Side-chain swaps in a minibinder against caspase-10

The surface of caspase-10 that this binder covers combines a cluster of acidic side chains, a neighbouring patch of leucines and phenylalanines, and a stretch near the end of the target chain. The binder is a helical protein of 71 residues. All structures and binding outcomes here come from computation, and none has been measured.

Target sequence: MSSRNQSWIFGPEDNGREKLRRRLLSIDSNLGDLEVQKLKFLCRDFVPHKKLEKASSALDIFDHLINEELLSEEDTFLLAELLYIMKQNSLLRHLGYTKEQVKGLLPTRKQVSPFRL

Starting binder: MSIKELLRYMIRQLILAIHRAARRSSKGREKVEEAKPIQREVRRDKRMSEEELERALRRLEAILEELEEDA

At the start, the binder's first helix lays L16 against target L70 and L78, while its second presents R29, K36, R40 and R43 to the target's acidic E68, E69 and E74. Each variant is built on the best design so far and compared with it.

The first swap is R24Y, at a first-helix arginine with no steady hold on the target. Predicted binding is stronger, and the swap is kept. The tyrosine makes no lasting contact either, so the contacts do not explain the gain.

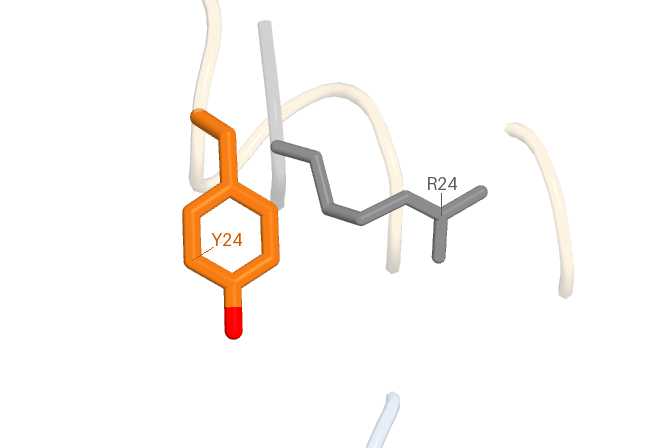
R24Y, with the old side chain gray and the new one orange; target residues are blue in close-ups, but none is near enough to appear here. These views use one predicted model apiece and draw its polar contacts as dashes; the text counts only contacts that most of the models share.

R43N replaces an arginine that forms salt bridges with target E69 and E74 and also meets S72 and D75. Computed binding goes down. Asparagine hydrogen-bonds to D75 but is probably too short to keep a hold on E69.

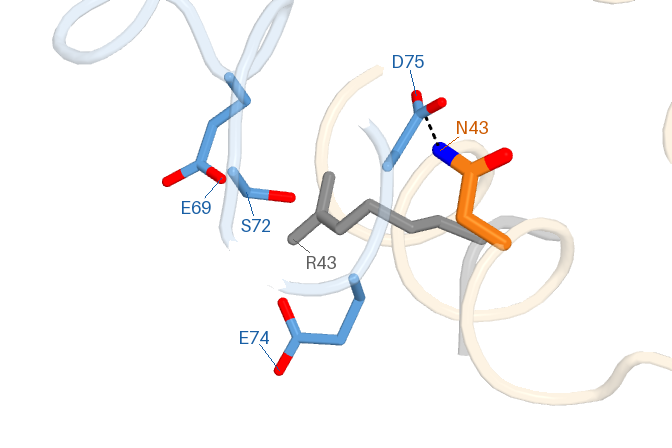
R43N with target E69, S72, E74 and D75.

L7F+L16G changes a leucine that grazes target F115 and another that rests against F46 and L78. Predicted binding is much weaker, and the binder can no longer be placed reliably. Glycine removes a hydrophobic side chain and tends to loosen helices, making it a plausible culprit, though the two swaps cannot be separated.

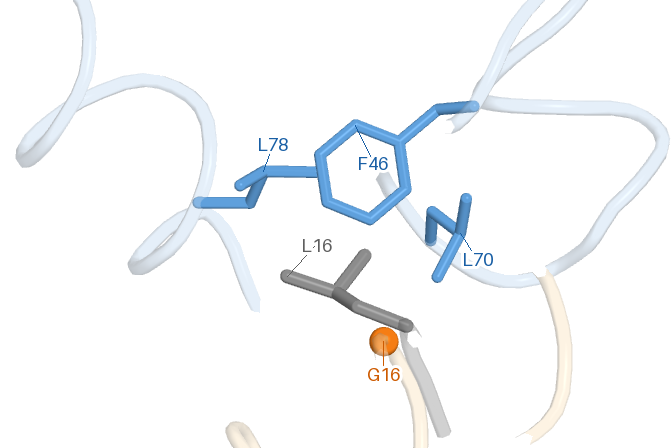
L16G with target F46, L70 and L78.

Y9F takes the hydroxyl off a first-helix tyrosine lying against target L106 and P107. Computed binding drops sharply. The ring keeps P107 but leaves L106, and nearby binder residues M1 and E5 also lose contacts. The hydroxyl may help seat this end of the helix.

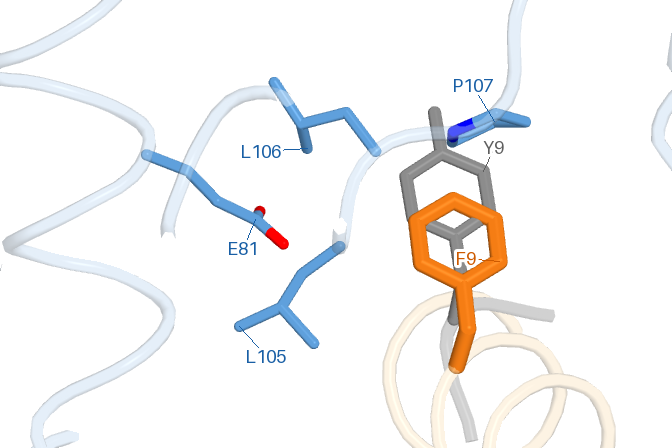
Y9F with target E81, L105, L106 and P107.

In E5Q+R20P, the glutamate being replaced touches target L105, and the arginine touches D45. Predicted binding is far weaker. Q5 lets go of the target, P20 sits against D45 and F46, and the binder shifts. Proline lacks the backbone NH that a helix needs for hydrogen bonding, so it may distort the first helix.

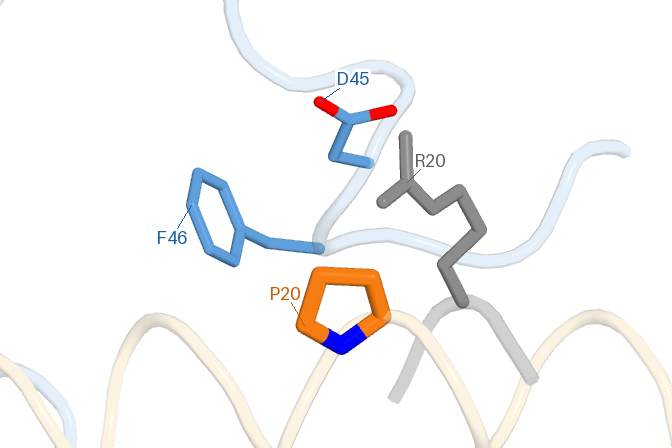
R20P with target D45 and F46.

L6A+R12N alters two first-helix residues, the leucine in contact with target P107 and Q111 and the arginine with F77. Computed binding goes down steeply. N12 still reaches F77, but A6 only skims V112, and binder M1 and E5 lose contacts along target L105 to P107. Shortening these side chains probably loosens the fit, with the share of each unknown.

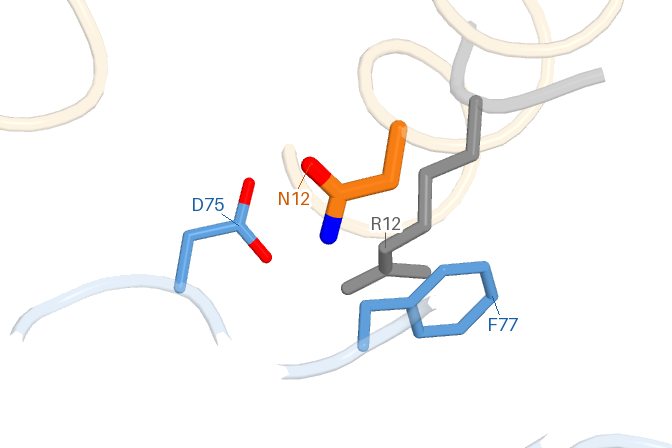
R12N with target D75 and F77.

R20P+Q39S pairs the proline swap beside target D45 with a change to a second-helix glutamine that brushes E68, E69 and L70. Predicted binding is much weaker. P20 stays against D45, S39 has no steady partner, and the binder again moves. A second shift with proline supports the idea of a distorted helix, without proving it.

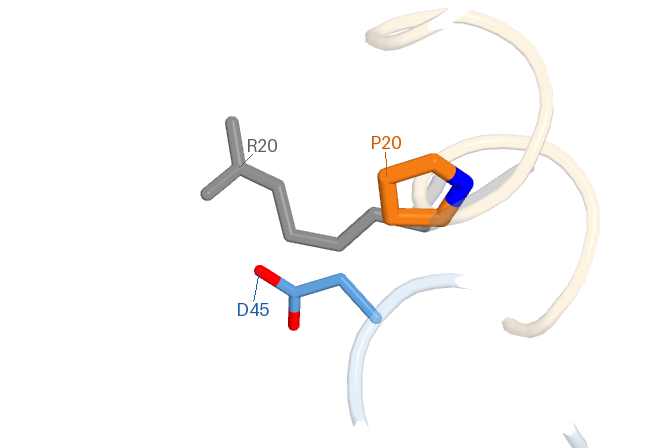
R20P with target D45.

Q13F puts an aromatic ring where a first-helix glutamine lightly meets target E81. Computed binding falls a long way. The ring finds V112, but binder M1 and E5 come away from the L105 and L106 region. Its bulk may pry the start of the helix out of place.

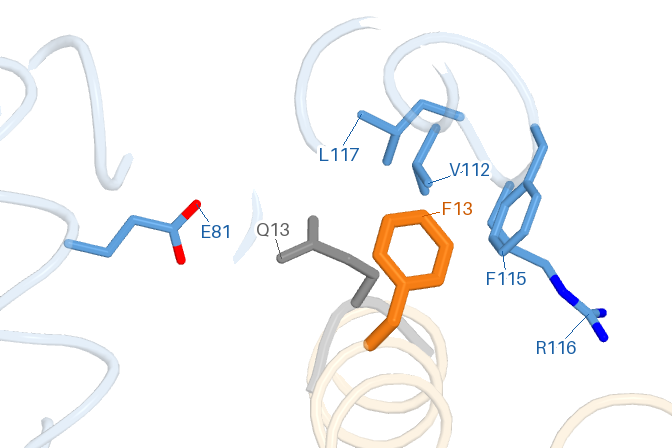
Q13F with target E81, V112, F115, R116 and L117.

R44Y changes a second-helix arginine that has no consistent target partner. Predicted binding is far weaker. The tyrosine leans on target E74, while binder R43 loses its hydrogen bond to S72 and H19 leaves F46. The new contact seems to come at the expense of existing ones.

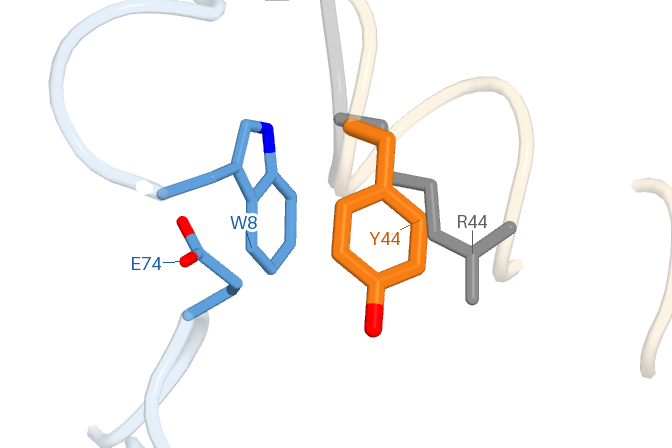
R44Y with target W8 and E74.

V32I adds one carbon to a second-helix valine at the fringe of target E68. Computed binding goes up, and V32I joins R24Y in the best design so far. Isoleucine is just as marginal to E68, so the contacts offer no explanation. Better packing within the binder is one possibility.

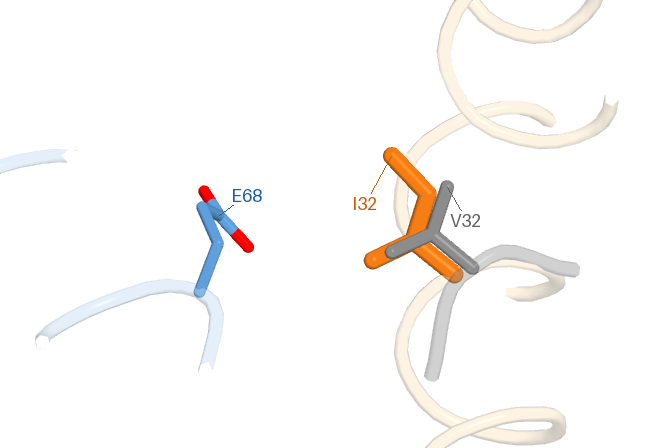
V32I with target E68.

M1F replaces the binder's opening methionine, which lies along target L105, L106 and P107. Predicted binding is much weaker. Phenylalanine touches G104 instead, and binder L16 loses L70. A rigid ring may be hard to accommodate where a flexible chain fits.

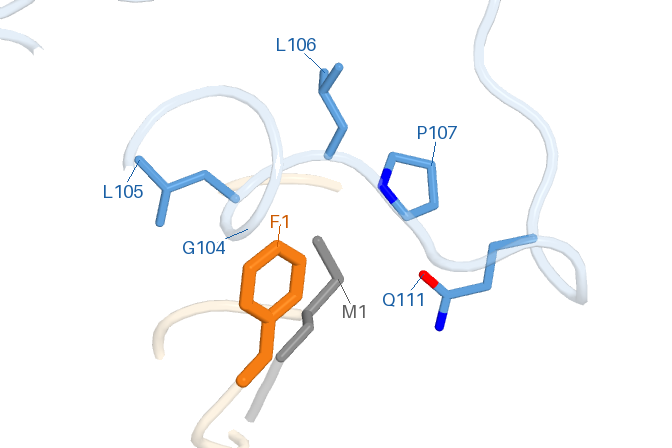
M1F with target G104, L105, L106, P107 and Q111.

Y9F is now tried with V32I present, the tyrosine still resting on target L106 and P107. Computed binding again goes down sharply. Phenylalanine keeps only P107, and this time no other contact is lost, which points more directly to the hydroxyl.

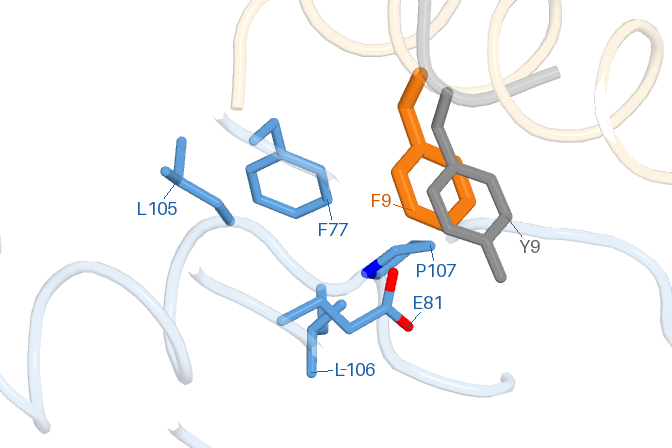
Y9F with target F77, E81, L105, L106 and P107.

R29E reverses the charge of a second-helix residue that forms a salt bridge with target E68. Predicted binding is weaker. The glutamate makes no steady contact, and the likely cost is a lost ion pair plus extra negative charge near an acidic surface.

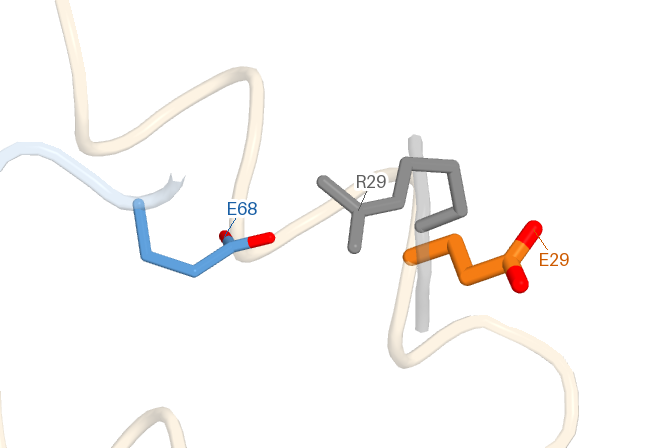
R29E with target E68.

K36R+R40G changes a lysine salt-bridged to target E68 and an arginine salt-bridged to E69. Computed binding drops heavily. R36 keeps its bridge and adds a hydrogen bond to the E68 backbone, whereas G40 contacts nothing. The lost E69 bridge and a more flexible helix are likely causes, although neither swap is tested alone.

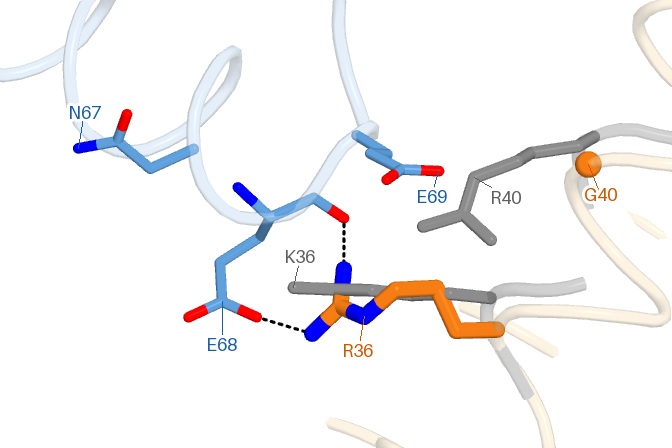
K36R+R40G with target N67, E68 and E69.

Q39R places a positive charge where glutamine has only glancing contact with target E68, E69 and L70. Predicted binding is far weaker. The arginine forms a salt bridge with D75, but binder R43 loses its bridge to E69, L16 leaves L70, and K46 loses a hydrogen bond to the E74 backbone. Even a complementary charge can apparently disrupt more than it adds.

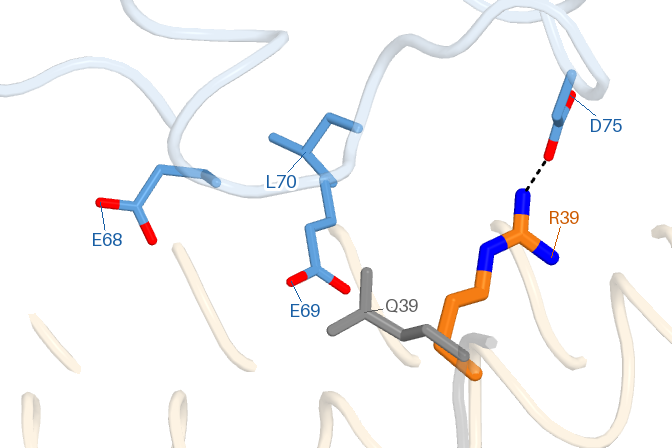
Q39R with target E68, E69, L70 and D75.

Y9F+L16M changes both the tyrosine on target L106 and P107 and the leucine nestled among F46, L70 and L78. Computed binding goes far down. F9 moves to R109, and M16 keeps F46 and L78 but not L70. Since Y9F alone is enough for a large predicted loss, this says little about methionine.

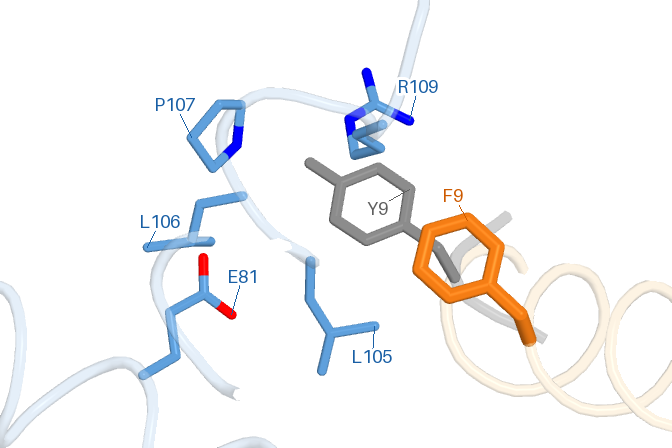
Y9F with target E81, L105, L106, P107 and R109.

M1Q+R20K swaps the methionine along target L105 to P107 and the arginine beside D45. Predicted binding is about the same, and the variant is not kept. Q1 has no steady contact, while K20 gains a salt bridge with D45 and binder R12 gains one with D75. The changes may offset each other, or the methionine's contacts may be worth little.

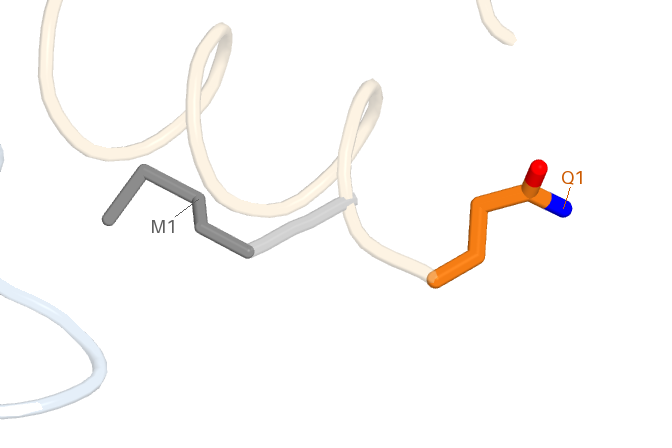
M1Q, with the old binder laid onto the new pose and no target residue close enough to draw.

M10I+R43Q changes a first-helix methionine with no steady target contact and the arginine bridging target E69 and E74. Predicted binding is stronger, and both swaps are carried forward. I10 settles against V112, F115 and L117, and binder L6 and L14 join it on F115 and L117 respectively. Q43 gives up the salt bridges but hydrogen-bonds to the E69 backbone, which the shorter asparagine did not do. The new hydrophobic cluster is a plausible source of the gain, but the credit belongs to the pair.

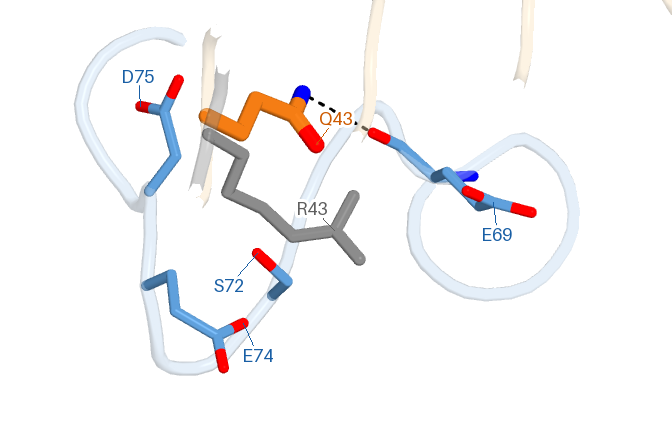
R43Q with target E69, S72, E74 and D75.

R20D reverses the charge of the arginine touching target D45. Computed binding is essentially unchanged, and the swap is not adopted. D20 stays against D45 despite their like charges, while binder I10 loses contact with V112 and L117. Charge at position 20 appears to matter little.

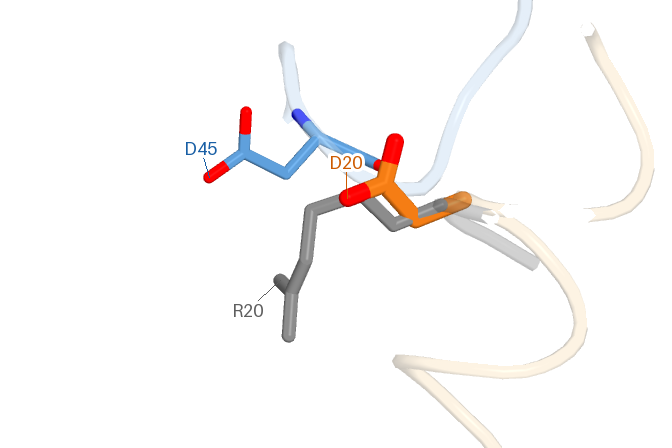
R20D with target D45.

The best design overall carries M10I+R24Y+V32I+R43Q. Its predicted binding is much stronger than that of the starting binder, and its interface is modelled with confidence.

Final binder: MSIKELLRYIIRQLILAIHRAARYSSKGREKIEEAKPIQREVQRDKRMSEEELERALRRLEAILEELEEDA

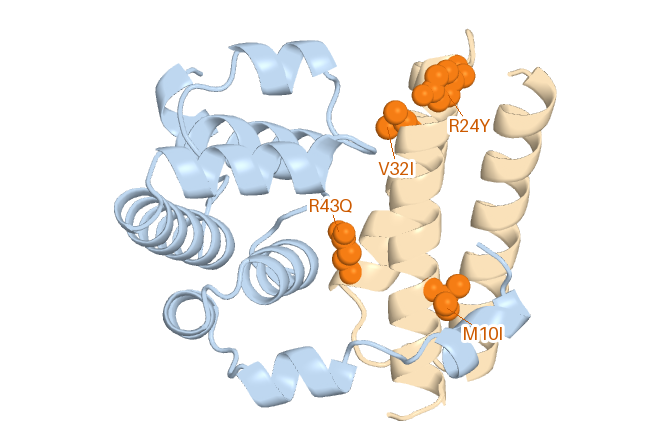
The final complex, with the target pale blue, the binder pale orange and the side chains that differ from the start as orange spheres.

Against this target, the predictions favor a first helix that covers two hydrophobic areas. Binder L6, Y9 and I10 meet the target stretch from L106 to L117, and L16 and H19 meet the patch around F46 and L70. Tyrosine at position 9 has the clearest support, and aliphatic side chains at 6, 10 and 16 are favored on evidence from paired swaps. On the second helix, the predictions favor positive charges at 29, 36 and 40 facing target E68 and E69, and a long polar side chain at 43 that can reach E69. Y24 and I32 are favored for reasons the contacts do not reveal.

Position 20 seems to accept either charge, but both variants with proline there fare badly. The predictions also argue against aromatic rings at binder positions 1, 13 and 44, arginine at 39, an acid at 29 and, less certainly, glycine within the contacting helices.